# Designing a minibinder for the strand edge of SCP2

The surface this binder covers is an exposed β-strand edge on the stress response protein SCP2 from Mycobacteriales, together with a neighboring strand and some partly hydrophobic loop residues. The binder is a 64-residue miniprotein. Every structure and effect described here comes from computational prediction, with no binding measured.

Target sequence: MSLRKEGGVALAQVWMGLGWDPVQRSAKRGFFGGGGGGSAIDLDASVLMFSQGQCVETVYFGHLKAKDRSIIHSGDNLTGEGAGDDEVISVNLAAIAPHVDNLVFVVTSYRGQTFAEVQNAYCRLIDQTTNAELARYTLAGGMPFTGVTMAVVNREPDGWKMRAIGEGFNGKTANKAIPFVTPYLG

Starting binder: VRLSLRAPDGILIELNVDALGAAEARAQYDELVARGYQPDEDLYLVDERGRRVSPDSLPARRRR

Folding the sequences together gives this model.
Amino acid sequence: MSLRKEGGVALAQVWMGLGWDPVQRSAKRGFFGGGGGGSAIDLDASVLMFSQGQCVETVYFGHLKAKDRSIIHSGDNLTGEGAGDDEVISVNLAAIAPHVDNLVFVVTSYRGQTFAEVQNAYCRLIDQTTNAELARYTLAGGMPFTGVTMAVVNREPDGWKMRAIGEGFNGKTANKAIPFVTPYLG
Amino acid sequence: VRLSLRAPDGILIELNVDALGAAEARAQYDELVARGYQPDEDLYLVDERGRRVSPDSLPARRRR
Repeated sequence: MSLRKEGGVALAQVWMGLGWDPVQRSAKRGFFGGGGGGSAIDLDASVLMFSQGQCVETVYFGHLKAKDRSIIHSGDNLTGEGAGDDEVISVNLAAIAPHVDNLVFVVTSYRGQTFAEVQNAYCRLIDQTTNAELARYTLAGGMPFTGVTMAVVNREPDGWKMRAIGEGFNGKTANKAIPFVTPYLG
Repeated sequence: VRLSLRAPDGILIELNVDALGAAEARAQYDELVARGYQPDEDLYLVDERGRRVSPDSLPARRRR
């Protein structure tokens, strides 16, 4: 089987970047006069790992590394050269345990603000092998929801395939997405 | 080439057609049109210069 297929590049390594622009981080300081106030927006990036329709593991700020080490949430340091992303999740698709057949990428607003209320927020998915941005989501001013399903990446006989979703759900944590995302699993 | 998805009251999604693959991008385009998104208003292709490109330029469609 060829490493590449018609119409695209086989996915091997993917980054999910989530960012509020520097203005939001500056506004956090300036909003309350340097103290860090109570109305701050707190977005979280997460990856749900599925096997045969069941979520078997979630990588998020409370569980930073998948057991097989394939997925790593970098809560404080893959702000990589020029990216400016506040949170990054890296995925090594080749390292994912064989029983895992779907990955679901989600963003949630932990404190309950909807994306209609969020300023200067974005999510992006990057093919790290080619350094190409696969997808970019402008989240600011968006849906009246507290969570958004960004994408599904599913295992197929000829490699992992990515599908952009962009649909909201009612929940402040990644696990609240589970009932909503099941129809999108490949 | 990029596929822009612009819901009337939703988020903006920009897909890199070359990176994802034309067949996959076309399948997502066709699904969104079937759901009621309006070509050229909510859903359109642009080149690197920002010019609109016809969706017919995505020849690798999976629907037969």

At the start, the binder's first strand runs alongside the target's edge. Binder Leu12, Glu14 and Asn16 form backbone hydrogen bonds with target Thr138, Arg136 and Leu134, respectively, while binder Ile11, Ile13 and Leu15 rest against the adjoining surface. Each round is compared with the parent sequence, meaning the best design up to that point.

## The paired strands and the loop leading in

Round 1 combines L12I and I13V, a change predicted to be neutral for binding. Binder position 12 keeps its backbone hydrogen bond to target Thr138, and the smaller Val13 still touches target Tyr137. Both new side chains are β-branched and suit a strand, which may explain the tolerance. The parent sequence stays.

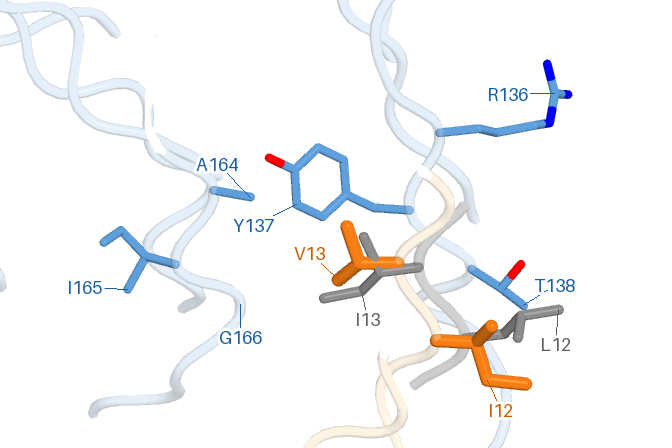
L12I and I13V near target Arg136, Tyr137 and Thr138, with old side chains in gray, new ones in orange and target residues in blue. Only one of the repeated predictions is pictured each time, with dashes for its possible hydrogen bonds; the discussion ignores those that don't recur across predictions.

Round 2 tries N16E, and binding is expected to fall sharply. Binder Asn16 pairs with target Leu134, packs against it, and hydrogen-bonds to the backbone of target Glu133. The variant has no reliable docked position, so its contacts are unknown. Plausibly, glutamate suffers from losing the amide's hydrogen-bond donor and bringing negative charge near the target's Glu133.

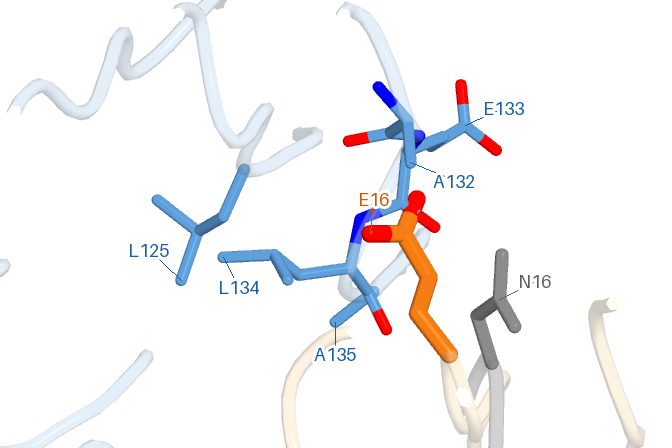
N16E, overlaid on the earlier pose, beside target Ala132, Glu133 and Leu134.

In round 3, D9Y appears to leave the modelled binder better at binding. In the loop before the binder's strand, Asp9 only grazes target Gly142, whereas Tyr9 lies against target Met143, Pro144 and Phe145. An aromatic ring probably suits this nonpolar patch better than a short carboxylate. D9Y joins the parent sequence.

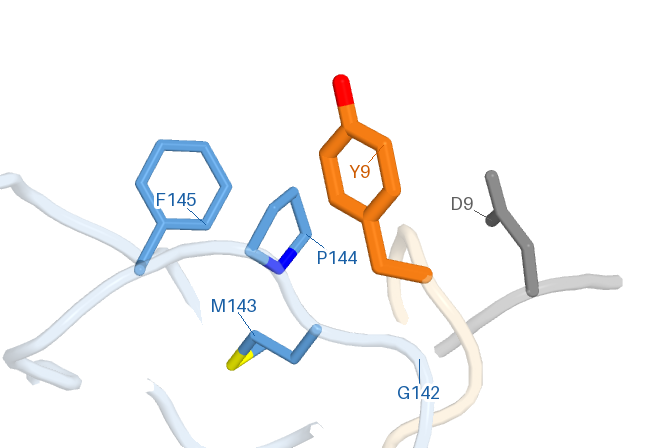
D9Y beside target Gly142, Met143, Pro144 and Phe145.

Round 4 pairs L12V with E31S and is predicted to make little difference. Binder Val12 retains the backbone bond to target Thr138. On the binder's first helix, Ser31 gives up the salt bridge that Glu31 makes with target Arg163, suggesting that this ion pair is dispensable. Neither substitution is kept.

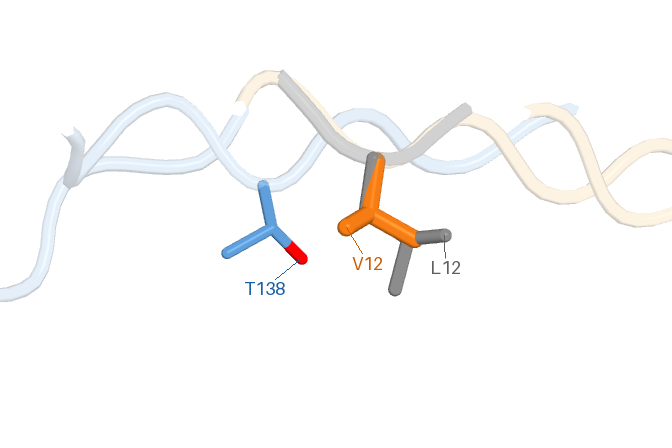
L12V next to target Thr138.

With E14Y in round 5, binding is expected to stay level with the parent sequence. Glutamate and tyrosine make the same backbone hydrogen bond to target Arg136, and the ring finds no additional contact. Binder Glu14 remains.

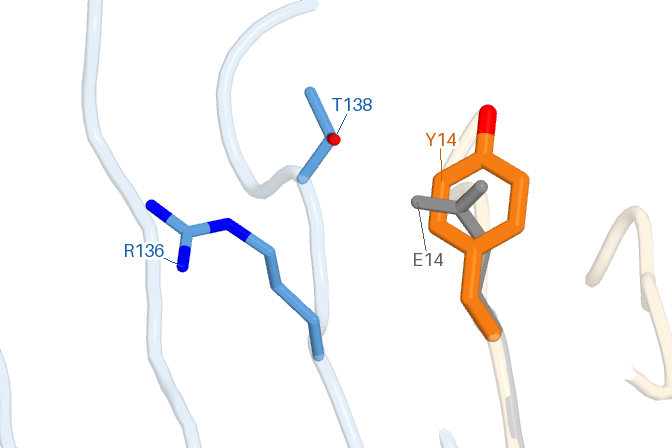
E14Y near target Arg136 and Thr138.

## Around target Met143 and Thr138

Round 6 brings I11P and D42N, which together leave the binder better at binding in the model. Binder Ile11 touches target Leu139 and Met143; Pro11 touches target Met143, Val148 and Gly166. Meanwhile, binder Tyr9 loses its packing against target Met143 and Phe145.

Proline may fit this hydrophobic spot while stiffening the approach to the strand. Binder position 42, in a loop, has no lasting target contact as either residue, but the substitutions are not tested separately, so neither can claim the gain. Both enter the parent sequence.

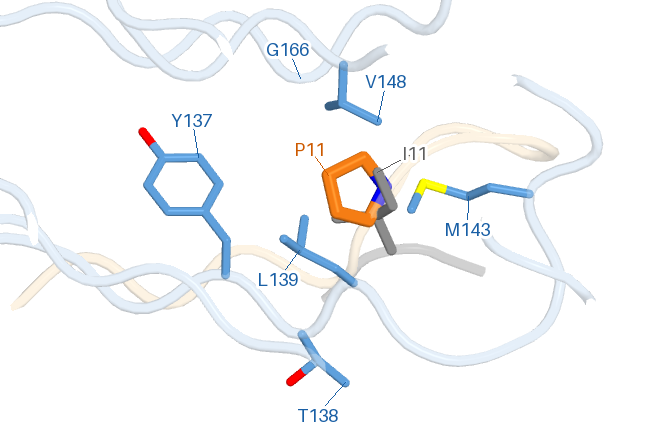
I11P among target Tyr137, Leu139, Met143, Val148 and Gly166.

Round 7's L12K is predicted to help binding. Lysine preserves the backbone bond to target Thr138 and also packs against that residue, perhaps because its long, flexible chain can lie across the threonine with the charge left in water.

Other contacts move too. Binder Pro11 reaches target Leu139, binder Asn16 packs against target Glu133, and binder Tyr37 hydrogen-bonds to the backbone of target Gly166. Binder Leu15 leaves target Ala135 and Ala164, and the binder's Glu31 loses its salt bridge. The benefit may therefore be spread across the interface. L12K is carried forward.

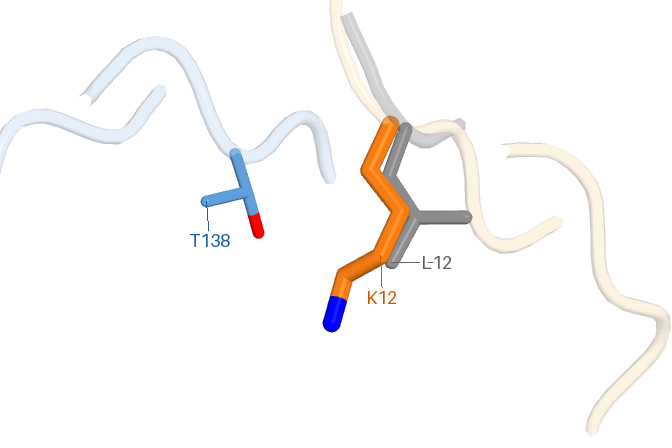
L12K alongside target Thr138.

Round 8 introduces P8R, and binding is expected to decrease. Binder Pro8 sits against target Gly142, while arginine finds no consistent partner. Binder Lys12, Asn16 and Ala19 also lose packing against target Thr138, Glu133 and Leu134, respectively, although binder Leu15 and Arg35 gain contacts. Proline's rigidity may help hold the loop and strand in place, and it stays.

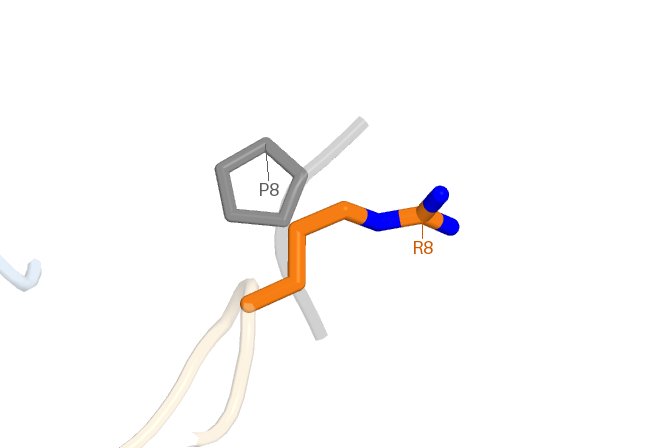
P8R, with the old binder overlaid on the new pose and no target residue near enough to draw.

## The helix and the surface beside it

In round 9, P11A with R35S appears to leave the modelled binder far worse at binding. Binder Ala11 keeps target Met143 and Gly166 but loses the proline's contacts with target Tyr137, Leu139 and Val148. On the binder's helix, Arg35 packs against target Ile165 and Tyr184, hydrogen-bonding to the backbone of the former and to the latter as well; serine keeps none of this.

The binder shifts, and packing along its strand thins. Either substitution could be responsible, and both are dropped.

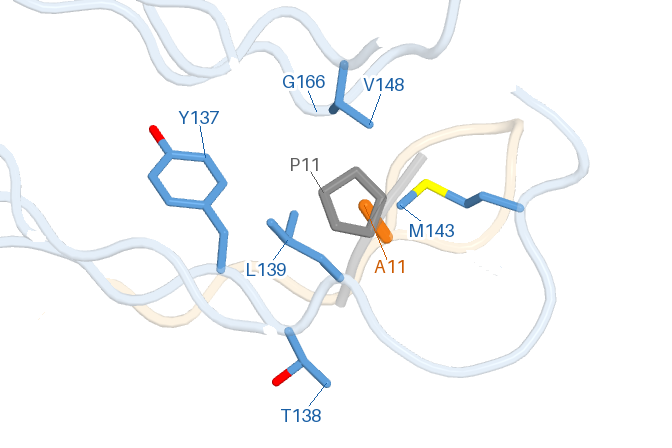
P11A amid target Tyr137, Leu139, Met143, Val148 and Gly166.

Round 10's L32Q is predicted to hurt binding badly. Binder Leu32, also on the helix, only brushes target Ala164 and Ile165. Glutamine adds a hydrogen bond to the backbone of target Ala164, but binder Pro11, Asn16 and Ala19 lose packing against target Leu139, Glu133 and Leu134, respectively. The leucine may support the binder's own hydrophobic core, a role a polar amide would fill poorly.

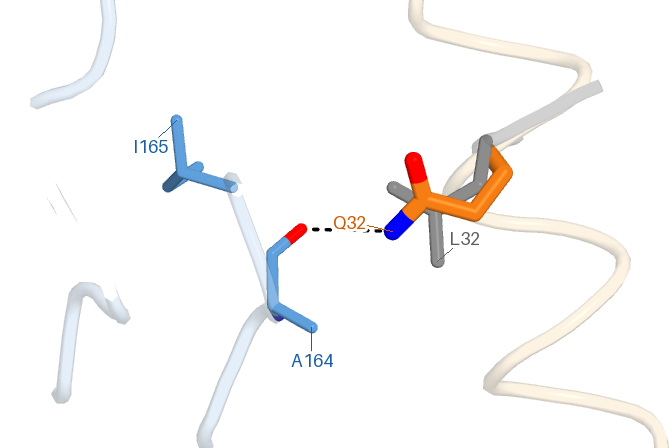
L32Q near target Ala164 and Ile165.

With I13L in round 11, binding is expected to drop far below that of the parent sequence. Binder Leu13 keeps target Tyr137 and adds target Ala164, and binder Glu31 regains its salt bridge with target Arg163. However, binder Pro11 loses target Val148 and binder Asn16 stops packing against target Glu133. Since valine is tolerated in round 1, albeit with another substitution on an earlier parent, β-branching may be what this position needs.

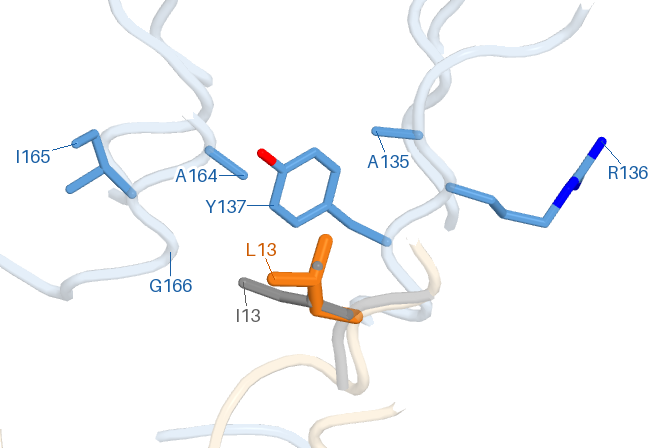
I13L near target Tyr137, Ala164 and Ile165.

## The strand's side chains and flanking loops

In round 12, K12Y appears to leave the binder worse at binding in the model. Tyrosine and lysine both pack against target Thr138 and share the same backbone bond, so the contacts do not explain the decline. Binder Lys12 stays.

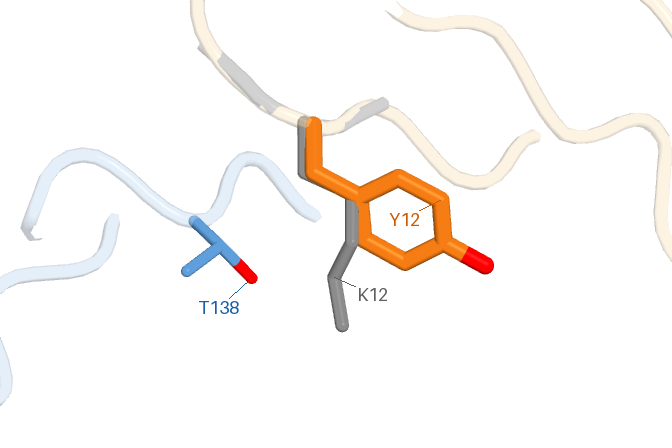
K12Y next to target Thr138.

Round 13's A19E is predicted to weaken binding greatly. Binder Ala19, in the loop after the strand, rests on target Leu134. Glutamate keeps that contact and adds target Ala132, but brings its negative charge close to target Asp127. Binder Asn16 also loses its packing with target Glu133. Repulsion probably outweighs the additions, which include a hydrogen bond from binder Arg35 to the backbone of target Ala164.

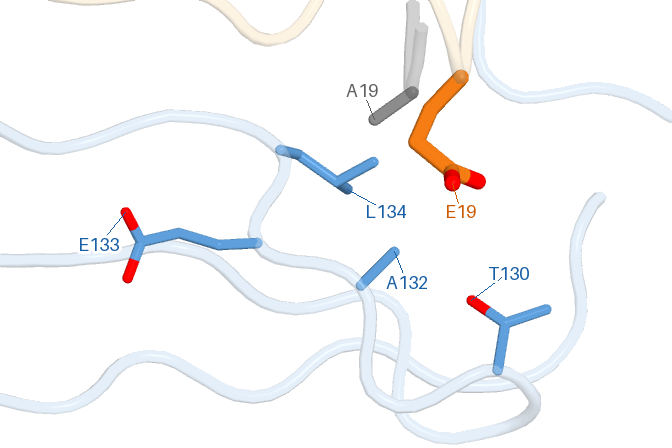
A19E beside target Ala132, Glu133 and Leu134.

Round 14 tries Y9H, and binding is expected to decrease. In the current parent sequence, binder Tyr9 only skims target Phe145, Gly166, Glu167 and Gly168. Histidine packs against target Phe145, the binder shifts, and its Arg35 gains a hydrogen bond to the backbone of target Ala164. These contacts offer no clear reason for the loss, though tyrosine's larger ring may suit the parent's pose better.

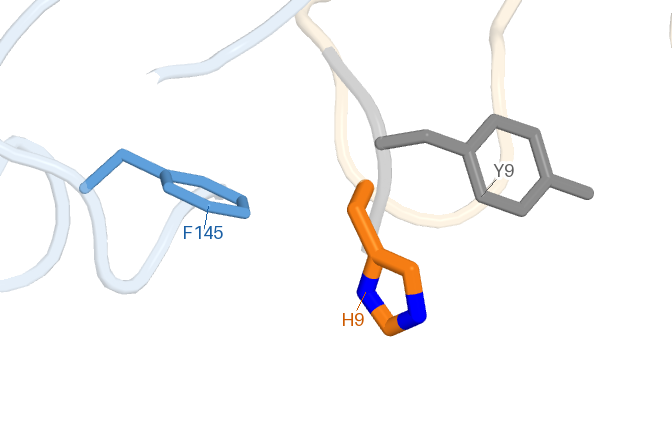
Y9H next to target Phe145.

In round 15, E14K appears to leave the modelled binder no better or worse at binding. The backbone bond to target Arg136 survives the charge reversal, and binder Glu24 picks up a contact with target Gly8. As with tyrosine here, the side chain seems to matter little, and the parent sequence is unchanged.

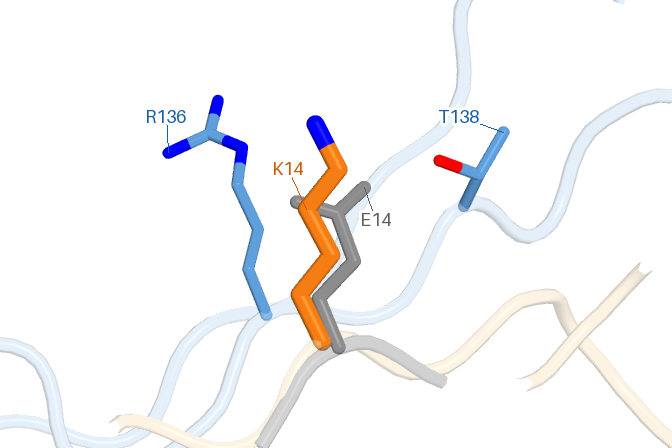
E14K near target Arg136 and Thr138.

## What SCP2 wants from a binder

The best design is the one from round 7, carrying D9Y, I11P, L12K and D42N. It is predicted to bind far better than the starting sequence, with a confidently modelled interface.

Final binder: VRLSLRAPYGPKIELNVDALGAAEARAQYDELVARGYQPDENLYLVDERGRRVSPDSLPARRRR

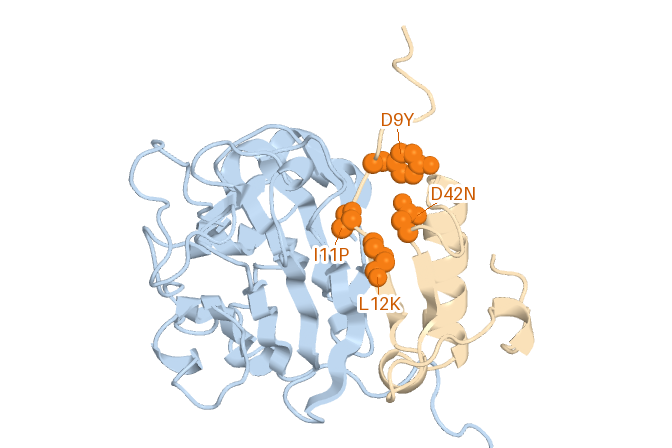
The whole final complex, with the target in pale blue, the binder in pale orange and side chains that differ from the start as orange spheres.

The predictions favor a binder strand paired through positions 12, 14 and 16 with target Thr138, Arg136 and Leu134. Lysine does best among the residues tried at 12, position 14 is permissive, and asparagine is preferred at 16. Binder position 13 seems to need a β-branched hydrophobic side chain against target Tyr137.

Before the strand, the favored binder has Pro8 against target Gly142, tyrosine at 9, and Pro11 among target Tyr137, Leu139, Met143, Val148 and Gly166. After it, binder Ala19 and Leu20 cover target Leu134. Along the neighboring surface, binder Gln28 hydrogen-bonds to the backbone of target Met162 and Ala164, binder Arg35 engages target Ile165 and Tyr184, and binder Tyr37 reaches target Gly166. The individual worth of those contacts is untested.

The predictions argue against glutamate at binder positions 16 and 19, near the target's acidic residues, and against leucine at 13, glutamine at 32, arginine at 8, or trimming Pro11 and Arg35 together. A new local contact is no guarantee of better predicted binding, especially when packing elsewhere along the strand is lost.